# Side-chain replacements in a nanobody directed at a GNAT family N-acetyltransferase

The target was a GNAT family N-acetyltransferase from Vibrionales.

Target sequence: MLKIKIDLHKEEISWVTEIRQLNSDILHRHILPKLQHHSYLIDFEFNERESIGTIVSGNGNTLGHFTLL

Starting nanobody (VHH), numbered sequentially along the chain: QVQLVETGGGLVQPGGSLRLSCAASGFFFGLHDMGWARQVPGKGLEWVSYIRSSGNPYYQSSVKGRFTISRDNAKSTVYLQMNSLKPEDTAVYYCARIKPGPSPEDIVEAAAYWGQGTQVTVSS

Predicted structure:
């Protein structure tokens, strides 16, 4: 199990959760229910060296970040 | 920068097989859904198959049972095994990195990055 911290900027929430692996399906299941708007077209980028990821809208706007603990 | 490079196309007789490969670089491969689309002459792009980052595959009805998509996250590579090829499978095949979307059928609209394509020709 991997621990990740997820931070959503507009919603002003952060939480830690455990996931089996870092993939988009698992990230969607943890993140989509907490988004306050209809942006179901979200994508992710991950920097392995820094263990930091970015949550991005379809418009290219940064919605938040996640960190592998 | 994201790069997708397709290989494995060629000329094959009806009933034959080909295996396409897509080598990916410039992003964390295991995080992303990947897929294949094709450009049939005189028609637009149509989706063929995609595979979730979790490994779950999906297929267009016309290729189901004949084509198998797979991924090797360690090699950052997507494969499309094409068996029982028919002349109507003739197309340029493109590998794509896919944004998550509401429906598998939207893969063509949801693709964020495309490769250069590889030609598959099925002819006697």
């Amino acid at each position: 199990m991997l621990k990740i911290k997820i931070d959503l900027h507009k919603e002003e929430i952060s939480w830690v959760t455990e996931i089996r692996q870092l993939n988009s399906d698992i990230l969607h299941r943890h993140i989509l229910p907490k988004l306050q708007h209809h942006s179901y077209l979200i994508d992710f980028e991950f920097n392995e060296r820094e263990s930091i990821g970015t949550i991005v809208s379809g418009n290219g706007n940064t919605l938040g970040h996640f960190t592998l603990l | 920068q994201v790069q997708l490079v397709e290989t494995g196309g060629g000329l094959v007789q009806p009933g034959g097989s080909l295996r396409l490969s897509c080598a990916a670089s410039g992003f964390f491969f295991g995080l992303h859904d990947m897929g294949w689309a094709r450009q049939v002459p005189g028609k637009g792009l149509e989706w063929v198959s995609y595979i979730r980052s979790s490994g779950n595959p999906y297929y267009q009805s016309s290729v189901k049972g004949r084509f198998t998509i797979s991924r090797d996250n360690a090699k950052s590579t997507v494969y499309l095994q094409m068996n029982s090829l028919k002349p109507e499978d003739t197309a340029v095949y493109y590998c794509a990195r896919i944004k998550p979307g509401p429906s598998p059928e939207d893969i063509v609209e949801a693709a964020a990055y495309w490769g250069q394509g590889t030609q598959v020709t099925v002819s006697s």

All structures and effects here were computed rather than measured, each effect reflecting how a model rated the predicted interface.

## 1. H32N and R52S

The first variant combined H32N in CDR1 with R52S in CDR2, and the pair was predicted to impair binding. In the starting nanobody, Arg52 formed a salt bridge with target Asp25, while His32 lay at the margin of the target strand from Asp43 to Glu45. The variant could not be placed reliably on the target. Losing the charge pair was a plausible cause, but the two replacements could not be judged separately. The starting design remained the incumbent.

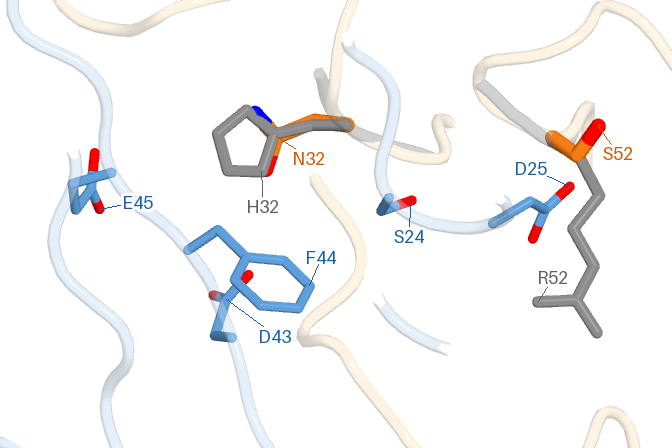
H32N and R52S laid onto the earlier pose, with old side chains gray, new ones orange, and target Ser24, Asp25, Asp43, Phe44 and Glu45 blue. Each close-up shows one of several predicted models, with close polar atoms joined by dashes; the description keeps to bonds found in a majority of the models.

## 2. S54N

The CDR2 replacement S54N left predicted binding essentially unchanged. Binder Ser54 had rested against target Asp25 and hydrogen-bonded to it, whereas asparagine only grazed target Asn23 and Asp25. Since the hydrogen bond disappeared without evident cost, it probably contributed little. The incumbent was kept.

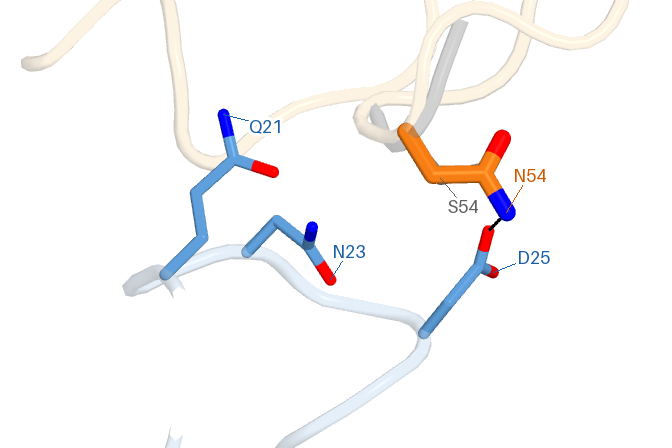
S54N beside target Gln21, Asn23 and Asp25.

## 3. F28Y

With F28Y in CDR1, binding was predicted to stay about the same. Tyrosine lay against target Leu22, Phe46 and Glu48, just as phenylalanine had. The shared aromatic ring appeared to supply the contact, with no advantage from the added hydroxyl, and the binder retained Phe28.

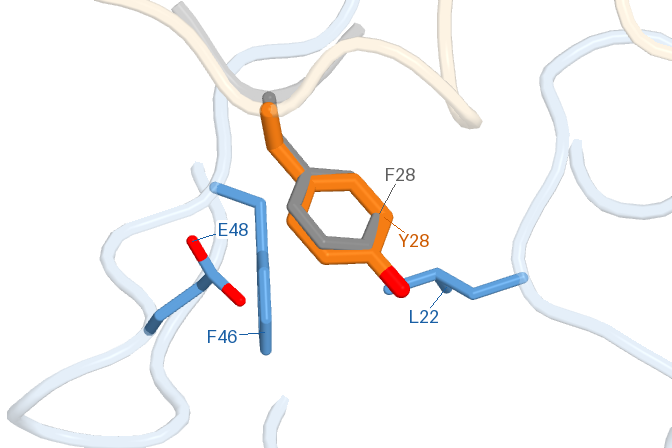
F28Y with target Leu22, Phe46 and Glu48.

## 4. S53V

S53V, in CDR2, was predicted to impair binding. The binder's serine had sat against target Asn23 and made hydrogen bonds to both the backbone and side chain of target Ser24. Valine has no hydroxyl and branches close to the main chain, so lost bonding or crowding could have been responsible. The variant's pose was too uncertain to tell these apart, and it was set aside.

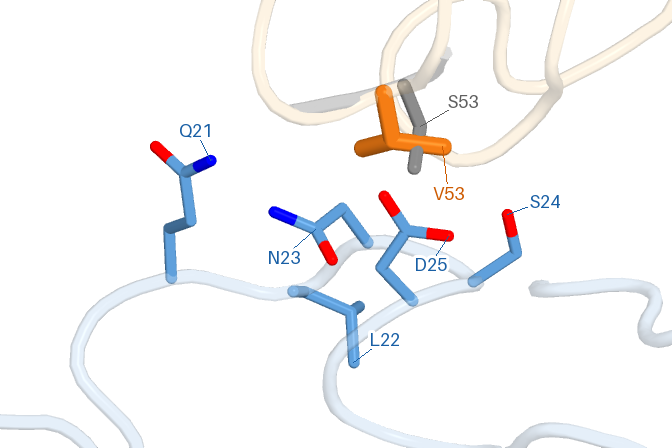
S53V laid onto the earlier pose, with the target segment from Gln21 to Asp25.

## 5. L31I and P100A

Together, L31I in CDR1 and P100A in CDR3 were predicted to improve binding, and this variant became the incumbent. Binder Ile31 kept leucine's contacts with target Leu22 and Asn23, along with the hydrogen bonds from its backbone to target Ser24, but no longer packed against target Phe44 and Glu45. Binder Pro100 had touched target His28 and Asp43. Alanine kept the first of these contacts, settled against target Ile42 and formed a main-chain hydrogen bond with it.

Elsewhere, binder Lys99 gained a hydrogen bond to the backbone of target Gly58, and binder Ala110 met target Leu41. The binder's Ser53 and Ser54 lost their hydrogen bonds to target Ser24 and Asp25. Unlike proline, alanine has a backbone NH, which may have helped CDR3 pair with the target strand, although neither replacement was tested alone.

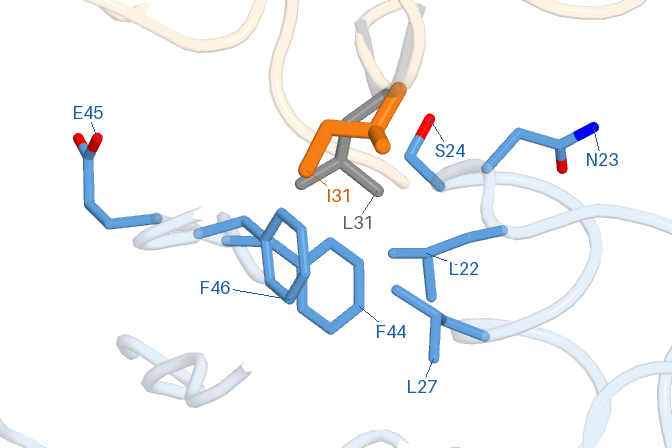
L31I among target Leu22, Asn23, Ser24, Phe44 and Glu45.

## 6. F27K

The next variant carried F27K in CDR1 and was predicted to impair binding severely. Binder Phe27 had made only glancing contact with target Glu45, and the lysine variant had no dependable pose. Direct contacts did not explain so large an effect; the ring may instead have supported the shape of CDR1. The incumbent stood.

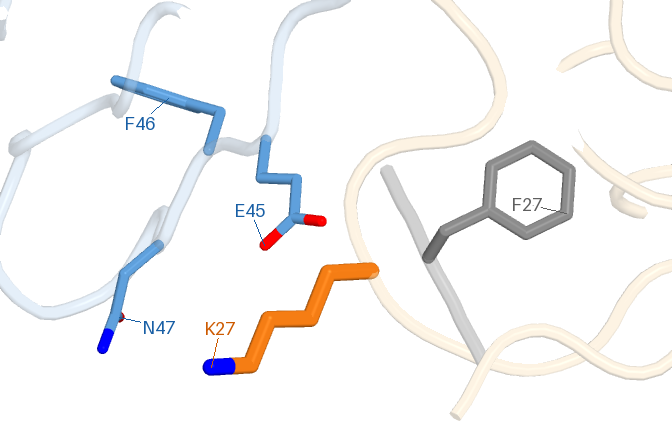
F27K near target Glu45, Phe46 and Asn47.

## 7. S54A

Predicted binding improved with S54A in CDR2, which was carried forward. In the incumbent, Ser54 merely skirted target Asn23 and Asp25. Alanine lightly touched target Gln21, and binder Arg52 ceased to pack against target Asp25. These changes offered no clear explanation. One possibility was that a hydroxyl with no bonding partner on the target was a liability, which alanine removed and the polar asparagine, tried in an earlier background, had not.

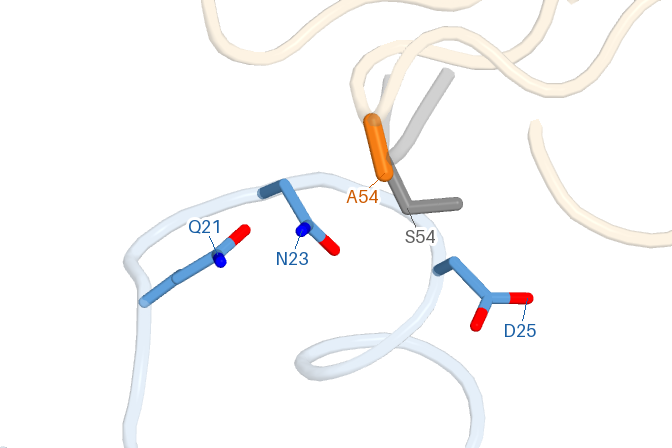
S54A with target Gln21, Asn23 and Asp25.

## 8. Y113R

At the end of CDR3, Y113R was predicted to impair binding and was not retained. Tyrosine and arginine both reached only the fringe of target Glu45, and the new positive charge formed no salt bridge with it. The contacts left the loss unexplained, though the tyrosine may have helped to brace the base of the loop.

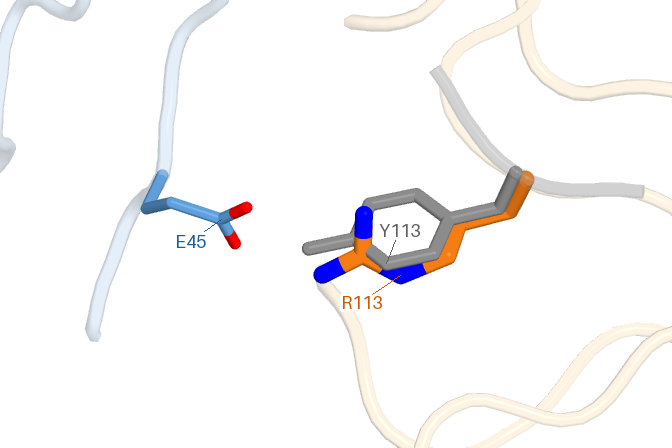
Y113R and target Glu45.

## 9. R97W

A large impairment of binding was predicted for R97W in CDR3. The incumbent's Arg97 formed salt bridges with Asp43 and Glu45, which project from the same face of a target strand. A guanidinium group is well suited to spanning such carboxylates, whereas tryptophan is neutral, rigid and bulky. No trustworthy pose emerged, consistent with the loss of an electrostatic anchor, and arginine was kept.

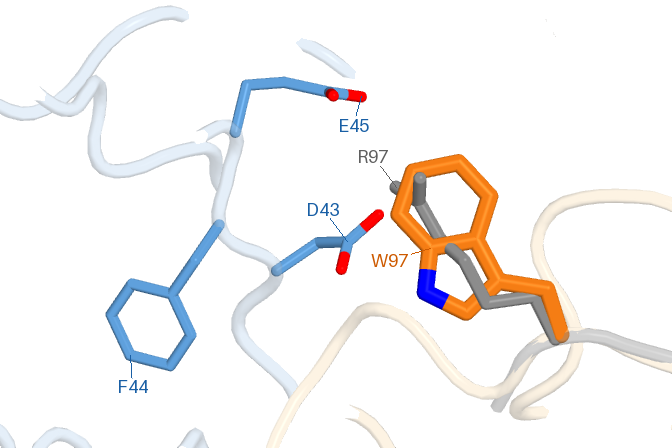
R97W laid onto the earlier pose, beside target Asp43, Phe44 and Glu45.

## 10. A100M

The CDR3 replacement A100M was predicted to impair binding greatly. Binder Ala100 lay against target Ser24 and His28 and shared a backbone hydrogen bond with target Ile42. Methionine preserved all of this and added packing against target Asp25 and Ile42. Binder Asp33 also gained a hydrogen bond to target Ser24, and binder Arg52 again leaned on target Asp25.

The added contacts thus gave no warning of the outcome. The long side chain may have crowded the target helix or shielded polar groups from water. Alanine stayed in the incumbent.

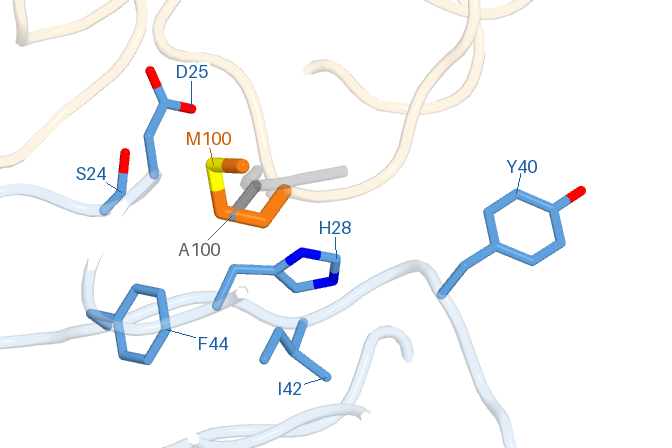
A100M among target Ser24, Asp25, His28 and Ile42.

## 11. K99V

K99V, also in CDR3, sharply impaired predicted binding. Binder Lys99 had stretched across target Leu41, Asp43 and Gly58, hydrogen-bonding to the backbone of the last. The valine variant could not be positioned with confidence and was dropped. A short, branched side chain presumably could supply neither lysine's reach nor its polar tip.

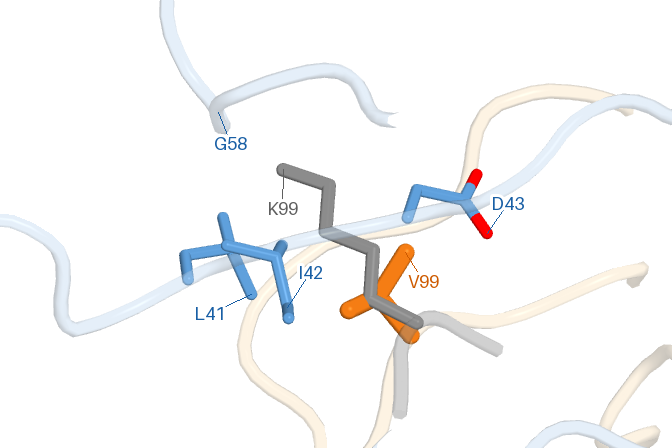
K99V with target Leu41, Ile42, Asp43 and Gly58.

## 12. P102G

Further along CDR3, P102G was predicted to improve binding and entered the incumbent. Proline had rested on target Leu41, which glycine only brushed, so extra contact could not account for the gain. Glycine permits backbone angles that proline forbids, and it may have let the neighbouring binder residues meet the target strand with less strain.

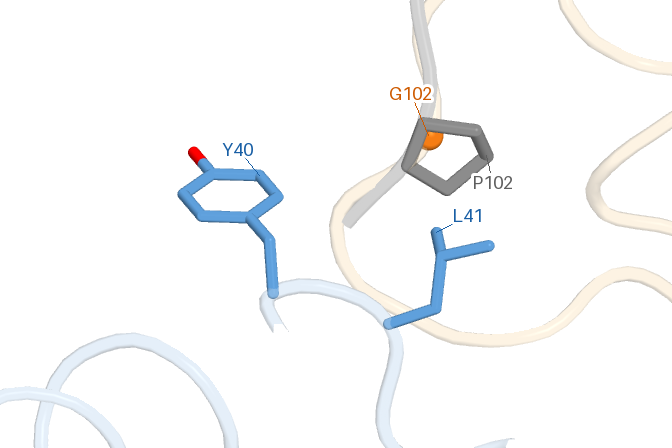
P102G beside target Tyr40 and Leu41.

## 13. D33K

Reversing a CDR1 charge with D33K was predicted to impair binding severely. Binder Asp33 had been close to target Asp25, an apparently unfavorable pairing of acids. Lysine formed a salt bridge with target Asp43 instead, and the nanobody adopted a different pose. The new charge pair seemingly came at the expense of the arrangement that supported the other contacts, and the incumbent was unchanged.

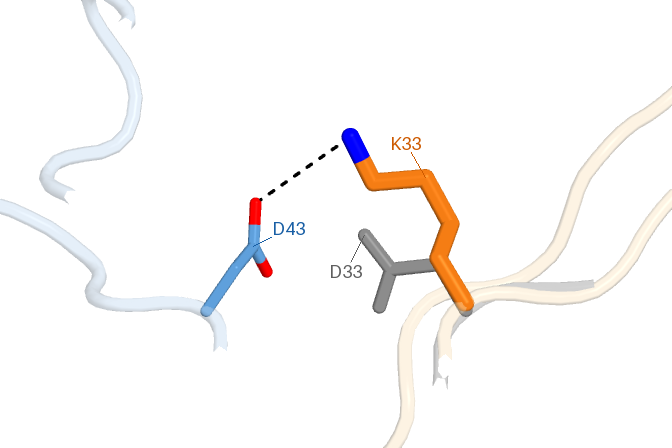
D33K and target Asp43, with the old binder laid onto the new pose.

## 14. R52H

R52H in CDR2 made no appreciable difference to predicted binding. Binder Arg52 had formed a salt bridge with target Asp25 but also lay near the positive charge of target Arg29. Histidine simply packed against that aspartate. Meanwhile, binder Asp33 was no longer close to target Asp25, and binder Ser53 lost its contact with target Asn23. Lost attraction and relieved repulsion may have roughly cancelled. The incumbent kept arginine.

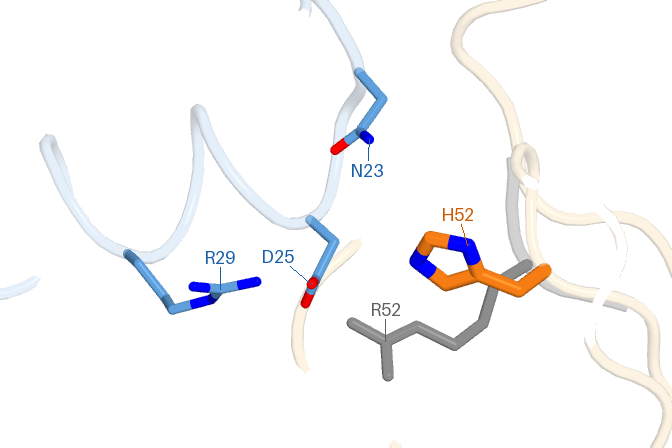
R52H with target Asn23, Asp25 and Arg29.

## 15. H32I

For H32I in CDR1, the prediction was a major impairment of binding. In the incumbent, His32 now made a hydrogen bond to the backbone of target Phe44. Isoleucine, whose side chain cannot form such a bond, only skimmed target Ser24, Asp43 and Phe44. Binder Arg97 took up a hydrogen bond to that same backbone and lost its salt bridge with target Glu45, while binder Ser53 parted from target Asn23. Histidine, which was retained, may therefore have both satisfied the strand edge and left the arginine free to engage both acids.

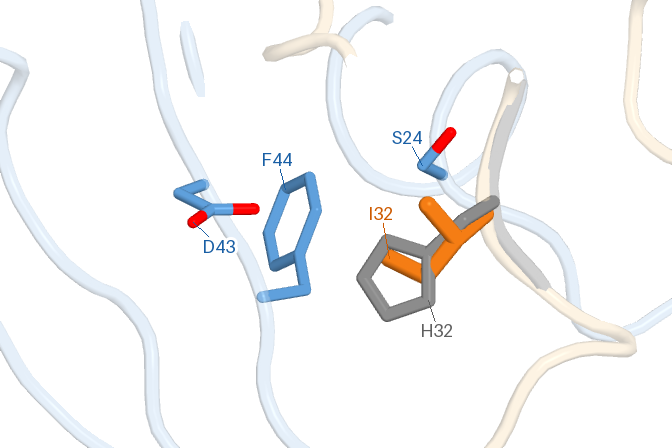
H32I near target Ser24, Asp43 and Phe44.

## 16. E109R

The CDR3 charge reversal E109R was predicted to be roughly neutral for binding. Glutamate and arginine each made only marginal contact with target Leu41, suggesting that charge mattered little at this peripheral position. The replacement was not carried forward.

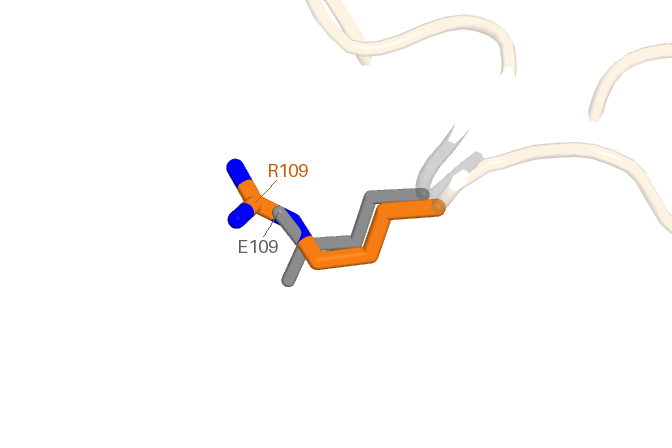
E109R, with no target residue close enough to be drawn.

## 17. G101I

Introducing G101I into CDR3 was predicted to impair binding heavily. Binder Gly101 had lain just within reach of target His28, Tyr40 and Leu41, and with isoleucine the placement of the nanobody became uncertain. There may have been no room for a branched side chain, or the loop may have needed a conformation accessible to glycine. The incumbent held.

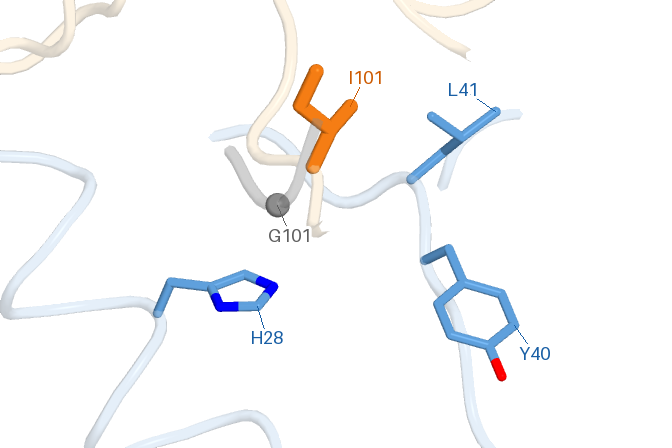
G101I among target His28, Tyr40 and Leu41.

## 18. R97K and K99Y

The paired CDR3 replacements R97K and K99Y were predicted to impair binding by a wide margin. Binder Lys97 kept the salt bridge to target Asp43 but not the one to Glu45. Binder Tyr99 preserved the contacts with target Leu41 and Asp43 and the hydrogen bond to the backbone of Gly58, adding packing against target Ile42 and Gly58.

Binder His32 also came to rest on target Phe44, and binder Asp33 was no longer near target Asp25. However, binder Ser53 and Ala110 lost their contacts with target Asn23 and Leu41, respectively. The missing salt bridge and the bulk of tyrosine were both possible causes, and this variant did not separate them. Neither replacement was adopted.

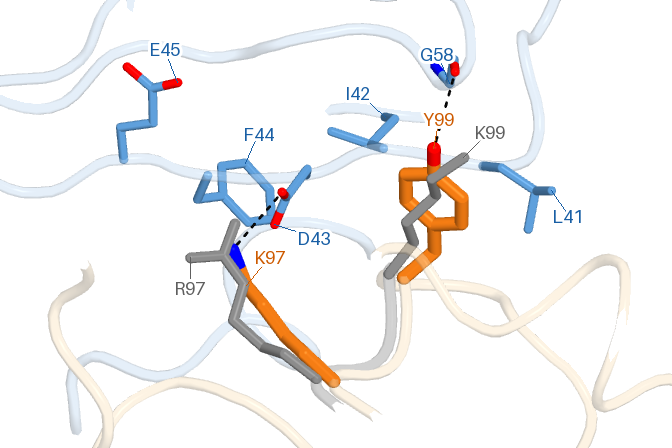
R97K and K99Y with target Gly58 and the target segment from Leu41 to Glu45.

## The resulting design and what the target favored

The best design carried L31I, S54A, P100A and P102G, and was predicted to bind far better than the starting nanobody.

Final sequence: QVQLVETGGGLVQPGGSLRLSCAASGFFFGIHDMGWARQVPGKGLEWVSYIRSAGNPYYQSSVKGRFTISRDNAKSTVYLQMNSLKPEDTAVYYCARIKAGGSPEDIVEAAAYWGQGTQVTVSS

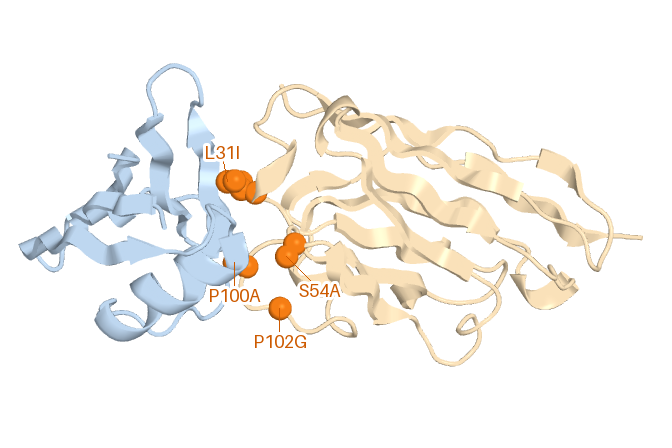
The final complex, with the target pale blue, the binder pale orange and the side chains that differ from the start shown as orange spheres.

The predictions favored a binder that engaged both the backbone and the side chains of the target from Leu41 to Phe46. Binder Arg97 bridged target Asp43 and Glu45, while binder His32, Lys99 and Ala100 hydrogen-bonded to the backbone of target Phe44, Gly58 and Ile42, respectively. Around these polar contacts, an aromatic ring at binder position 28 covered target Phe46 and Glu48, and binder Ala110 met target Leu41. The aliphatic Ile31 of the binder lay against target Leu22 and Asn23, with its backbone bonded to target Ser24.

Small residues were favored in the binder at positions 100 to 102, as were alanine at 54 and serine over valine at 53. Position 52 accepted arginine or histidine, and position 109 either charge. The predictions argued against bulk at 100 or 101, against the hydrophobic replacements tried at 32, 97 and 99, and against exchanging binder Phe27, Asp33 or Tyr113 for a positive residue, even with target acids nearby. Overall, they favored a compact CDR3 with its polar anchors intact over one that simply made more contacts.